# Interface substitutions in a nanobody against a bacteriophage protein

The starting design was a 115-residue nanobody modelled against a bacteriophage protein from Mycobacteriaceae.

Target sequence: MQTPTEFRVWYTHQVPGKAWEQSVPDPATGQAILDAIYSVALFQFENNMIPDYANAGGVTYLDEDGNWYEYDPEDWV

Starting nanobody: QLQLVESGGGLVQAGGSMRLSCAASRNVAGFYVGWHRQAPGKQRELVAKIRKSETYYADSVKGRFTISRDNTKNTVYLQMNSLKVEDTAVYYCAAFSPLELDDYWGQGTQVTVSS

The two are predicted to dock like this:
């Protein structure tokens, strides 16, 4: 089943490592939050406010069977 | 639950090479897997990471270390060449699941580089 019932965004400043997460109403909202976070992180790195830029983030979705999957916009038309 | 077991550490002369292995207890093909190290009295630092075919290296090891994976053996490797005394540390394997949002850590393996 590929009908999403919930979306969430996640981010960590250094992967592997502990991640922050938040539920979002749709994948576009998740991606917008993630883009903003990436922009701030890059600004901080370029201005020597943080020591490295080894971050990661993504959007995941929950299907009707209760399984989480990575959201890839190319899989959705 | 995921168990990570490092192996391959030991004593090596400066300029030498060593290969570390990280054996995972289950499939980690979709995980971020990487190596951190901690020298005595210093903070733990990320050395290298891999997910699928994407790799990252800390500047201090770029060009000398190579991370790779063998998914048929659930194992990730760190090939360390041109070793320096400052590479002496305990090396930890770590993994992160973007679906579980959990991080996992091994017990570490000692690498000692002598001059």
């Amino acid at each position: 089943m590929q009908t999403p019932t919930e979306f969430r965004v996640w981010y960590t400043h250094q992967v592997p490592g502990k991640a922050w997460e938040q539920s979002v109403p749709d994948p576009a909202t998740g991606q917008a939050i993630l883009d903003a976070i990436y922009s701030v992180a890059l600004f901080q790195f370029e201005n020597n406010m943080i020591p490295d830029y080894a971050n990661a983030g993504g959007v995941t979705y929950l299907d009707e069977d209760g399984n989480w999957y990575e959201y890839d916009p190319e899989d959705w038309v | 639950q995921l168990q990570l077991v490092e192996s391959g550490g030991g004593l090596v002369q400066a300029g030498g090479s060593m290969r570390l292995s990280c054996a995972a207890s289950r499939n980690v093909a979709g995980f971020y897997v990487g190596w951190h190290r901690q020298a005595p009295g210093k903070q733990r630092e990320l050395v290298a990471k891999i997910r699928k075919s994407e790799t990252y290296y800390a500047d201090s090891v770029k060009g000398r270390f190579t991370i790779s994976r063998d998914n048929t053996k659930n194992t990730v490797y760190l090939q360390m060449n041109s070793l320096k005394v400052e590479d002496t540390a305990v090396y930890y394997c770590a993994a992160f699941s973007p679906l579980e949002l959990d991080d996992y850590w091994g017990q570490g393996t000692q690498v000692t580089v002598s001059s």

All structures and binding effects described here were computed, not measured. Numbering is sequential along each chain rather than by an antibody scheme, and residues are the nanobody's unless assigned to the target.

Y32 in CDR1, K49 in CDR2, framework residue L46, and A94, F96 and D103 in CDR3 gathered around the target's Q14–A19 loop. P98, L99 and L101 lay against the target's strands, R51 formed a salt bridge with target E70, and Y56 rested on target A54. Each variant was compared with the parent sequence, the best design up to that point.

## K49->T

K49 touched target V15 and hydrogen-bonded to the backbone of target A54. Threonine helped predicted binding greatly, and the variant became the parent sequence. T49 hydrogen-bonded to the backbone of target V15 and contacted both that residue and target P16. A short hydroxyl-bearing side chain probably suited this loop better than a long, charged one.

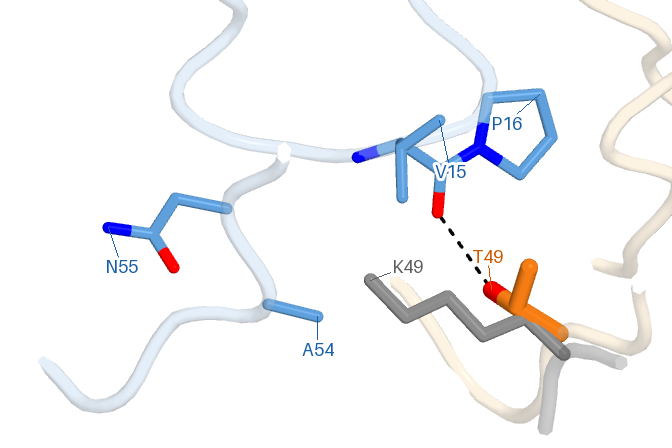
K49->T, with the old side chain gray, the new one orange, and target V15, P16, A54 and N55 blue. Here and below, any dashes link polar atoms that lie close in one sampled model; a bond that most other predictions lack is treated as absent in the text.

## Y56->G

Y56 rested on target A54. According to the prediction, the glycine variant bound worse than the parent sequence. G56 made no lasting contact and T49 lost target P16, although D103 gained a salt bridge with target K18. The ring likely supplied useful packing.

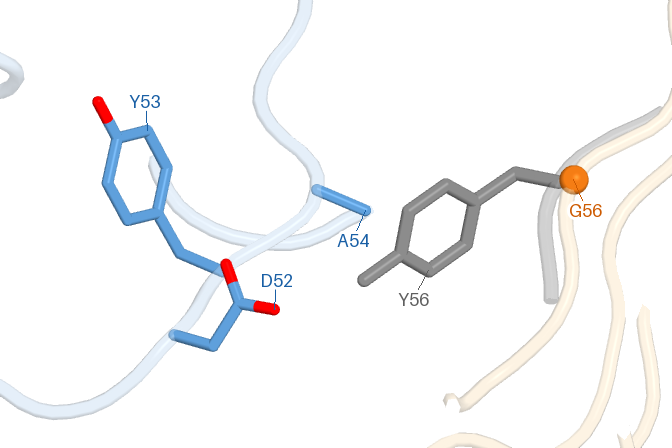
Y56->G beside target D52, Y53 and A54.

## G34->D

G34 in CDR1 only grazed target P16. Predicted affinity fell sharply with aspartate. No reliable pose emerged, but there may have been too little room for a side chain beside the proline.

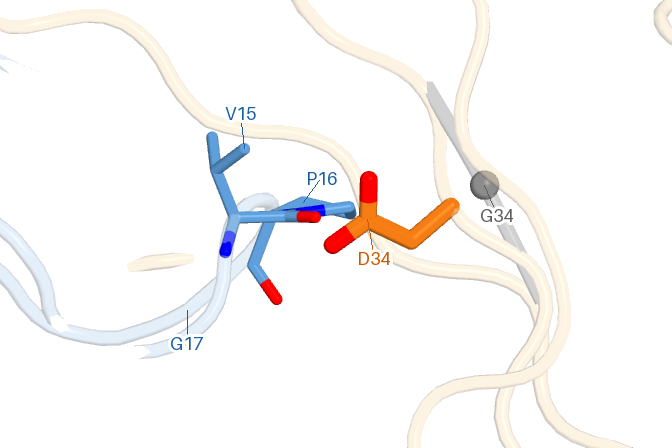
G34->D laid onto the parent's pose, with target V15, P16 and G17.

## T49->V/F96->R

T49 held target V15 and P16, while F96 lay against target W10, V15, P16 and A19. Together, the substitutions lowered predicted affinity severely. The complex could not be modelled with confidence. A charge in this nonpolar patch was plausibly costly, though this variant alone could not separate the two effects.

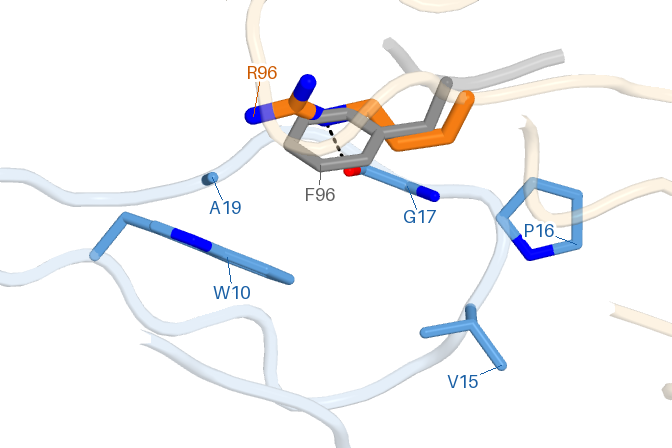
F96->R among target W10, V15, P16, G17 and A19.

## T49->V

Valine alone replaced the threonine that bonded to the backbone of target V15. Predicted binding went down. V49 still touched target V15 and P16, and D103 gained a salt bridge with target K18, but the hydrogen bond was gone. Since valine and threonine are similar in shape, the hydroxyl probably mattered. The steeper fall of the preceding pair suggested a further cost from F96->R.

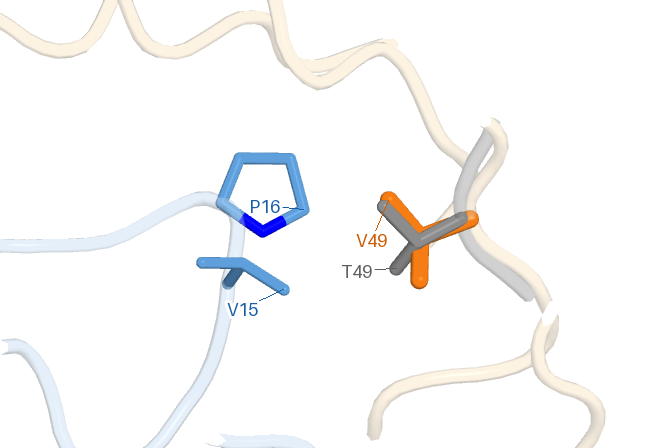
T49->V beside target V15 and P16.

## T49->L

Leucine replaced the same threonine against target V15 and P16. It hurt predicted binding badly. L49 touched only target V15, without a hydrogen bond. H36 lost its bond to the backbone of target P16, and D103 left target G17 and K18, suggesting that the extra bulk shifted how the loop sat.

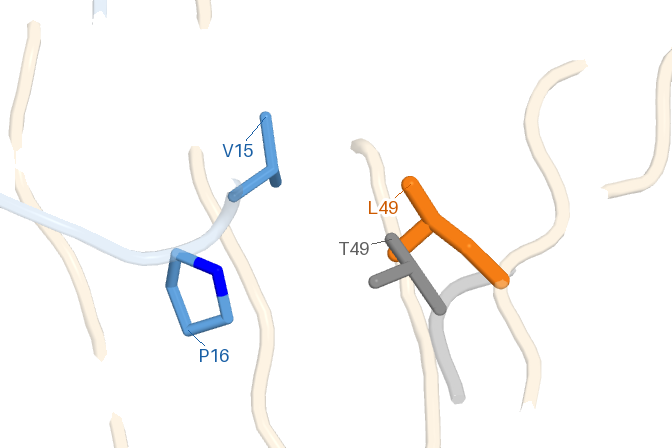
T49->L beside target V15 and P16.

## T49->P/Y56->R

T49 bonded to target V15, and Y56 contacted target A54. The double variant was predicted to bind worse than the parent sequence. P49 only brushed the target, while R56 kept target A54 and hydrogen-bonded to the backbone of target Y53. The new bond may not have offset the lost one, but neither substitution was tested alone.

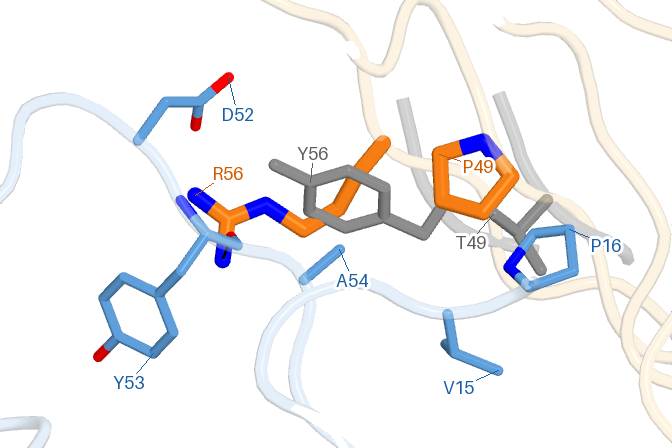
T49->P/Y56->R with target V15, P16, D52, Y53 and A54.

## A94->T

A94 sat against target P16. Predicted affinity dropped with threonine. T94 kept that contact, but H36 exchanged its hydrogen bond to target P16 for simple packing, and D103 lost target K18. The branched side chain probably crowded the loop.

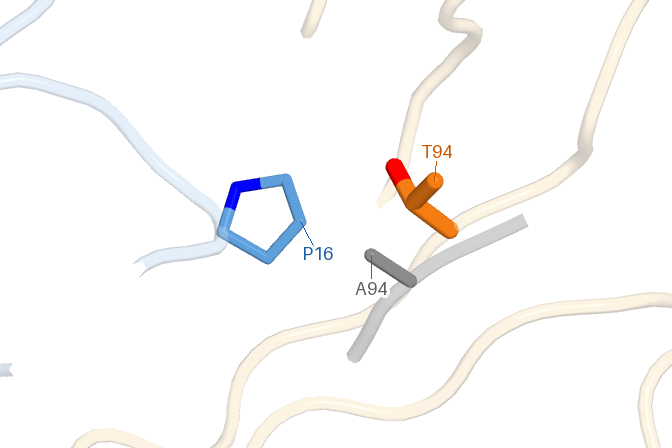
A94->T against target P16.

## G34->S

Serine added a small side chain where G34 skimmed target P16. It lowered computed affinity greatly. S34 made only marginal contact, while H36 and T49 both lost their hydrogen bonds to the target's backbone. As with aspartate, the likely problem was lack of space.

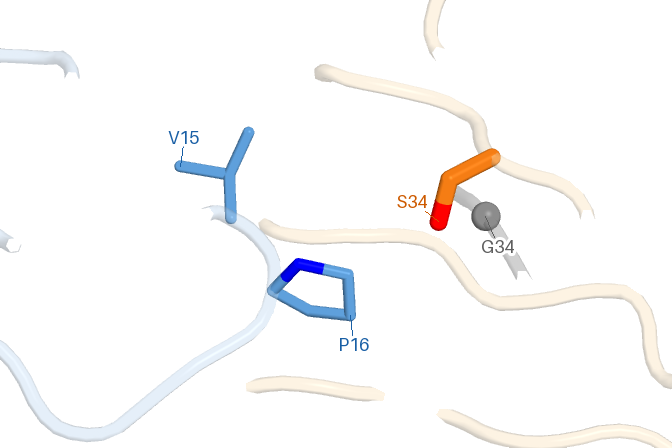
G34->S near target V15 and P16.

## Y56->I/D103->P

Y56 touched target A54, and D103 touched target G17 and K18. Modelled binding went down for the pair. Both new residues kept those contacts, but L99 lost its backbone hydrogen bond to target R8 and its contact with target E70, while L101 gained a backbone bond with target A19. CDR3 may have settled less favorably, an effect that could not be assigned to either substitution.

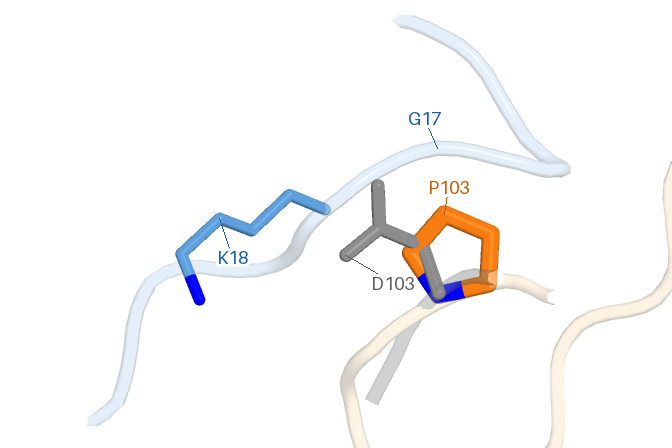
D103->P beside target G17 and K18.

## A94->Y

Tyrosine placed a large ring where A94 met target P16. This hurt predicted binding severely. Y94 contacted target V15 and P16 and bonded to the former's backbone, but H36 and T49 lost their own bonds to the loop. The ring apparently made its contacts at its neighbors' expense.

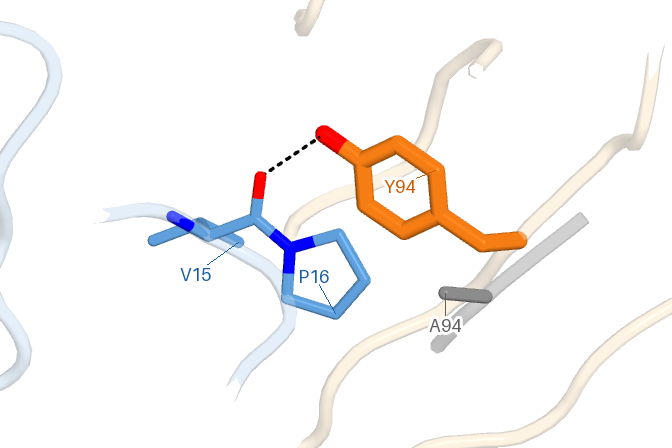
A94->Y against target V15 and P16.

## Y32->M

Y32 lay against target W10, V15 and A56. According to the prediction, the methionine variant bound far worse than the parent sequence. With no dependable pose, the reason remained tentative: a flexible chain may have been a poor replacement for a rigid, flat ring.

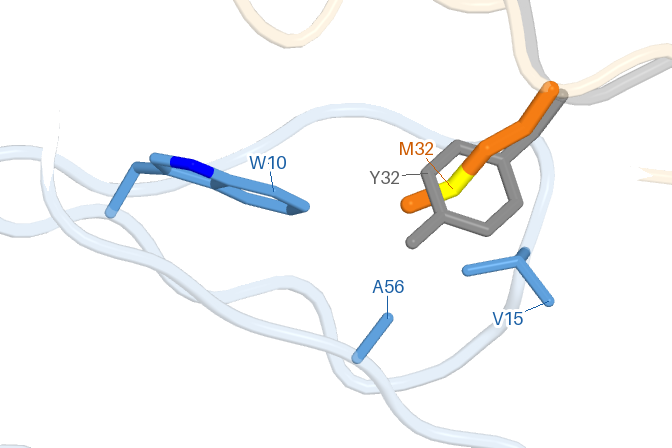
Y32->M with target W10, V15 and A56.

## A94->G

Glycine removed the methyl group with which A94 touched target P16. Predicted affinity stayed about the same, and the parent sequence was retained. G94 scarcely reached target P16, W105 gained contact with it, and H36 and T49 lost their hydrogen bonds to the loop. The contacts did not explain the neutral result, which cautioned against blaming earlier declines on those bonds alone.

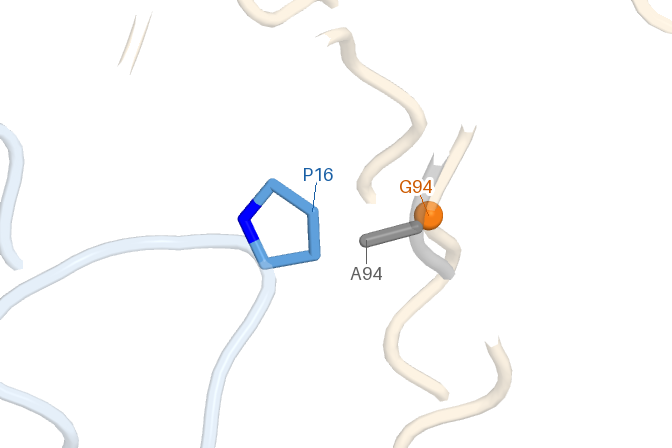
A94->G near target P16.

## L99->V

L99 contacted target Y69 and E70, and its backbone hydrogen-bonded to target R8. Valine raised predicted affinity and was carried forward. V99 kept the bond and lay against target W68 and E70, while P98 also reached target E70. The compact, beta-branched side chain may have seated CDR3 better on the strands.

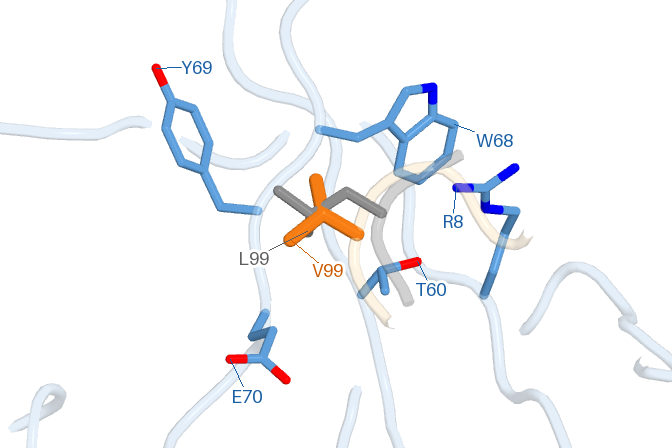
L99->V with target R8, T60, W68, Y69 and E70.

## T49->S/S97->D

T49 bonded to target V15 and touched target P16, whereas S97 in CDR3 had no persistent contact. Predicted binding went up, and both substitutions entered the parent sequence. S49 kept the hydrogen bond without threonine's packing, Y32 gained contact with target P16, and D97 still made no stable contact. These changes did not clearly explain the gain, and neither substitution could be credited alone.

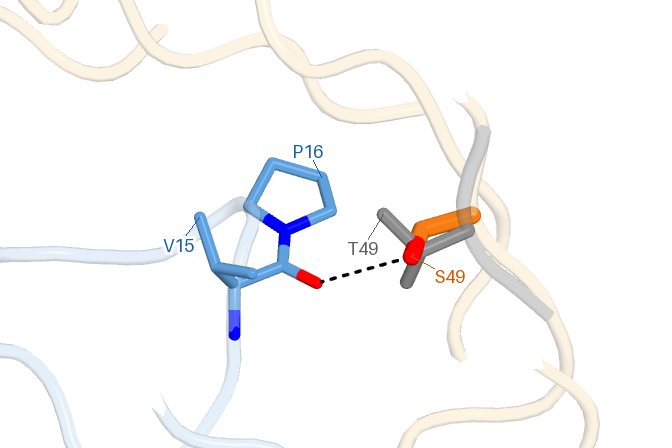
T49->S beside target V15 and P16.

## V99->I

V99 lay against target W68 and E70, with its backbone bonded to target R8. Isoleucine left predicted binding essentially unchanged, so valine was kept. I99 preserved these interactions and added target Y69, while P98 lost target E70, perhaps an even trade.

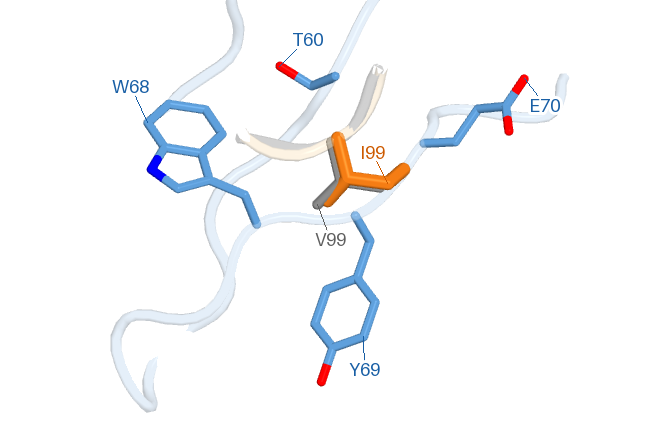
V99->I with target T60, W68, Y69 and E70.

## Final design and target preferences

The best design carried K49->S/S97->D/L99->V relative to the start. It was predicted to bind far better, with a confidently modelled interface.

Final sequence: QLQLVESGGGLVQAGGSMRLSCAASRNVAGFYVGWHRQAPGKQRELVASIRKSETYYADSVKGRFTISRDNTKNTVYLQMNSLKVEDTAVYYCAAFDPVELDDYWGQGTQVTVSS

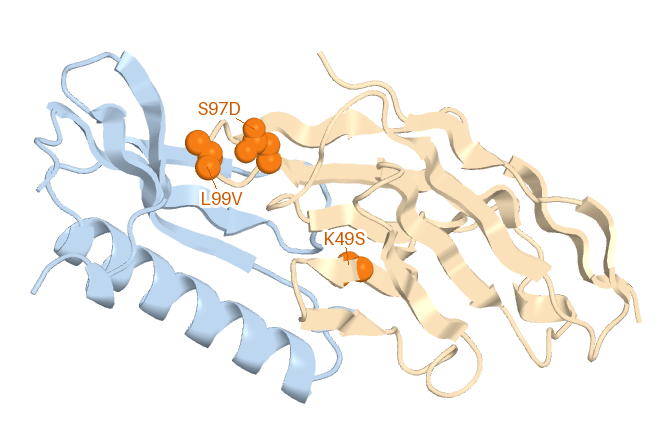
The final complex, with the target pale blue, the nanobody pale orange, and side chains that differ from the start as orange spheres.

The predictions favored a close, uncrowded fit around target V15 and P16: glycine at nanobody position 34, alanine or glycine at 94, and serine or threonine at 49 to hydrogen-bond with the loop's backbone alongside H36. They also favored keeping the aromatic Y32 and F96 over the nonpolar patch around target V15, and Y56 on target A54. On the target's strands, valine or isoleucine suited position 99, flanked by P98 and L101 on target W10 and supported by the R51 salt bridge with target E70, although those three residues were never varied.

The predictions disfavored adding a side chain at 34, enlarging 94, placing a long or purely nonpolar residue at 49, and removing the interface's aromatic rings.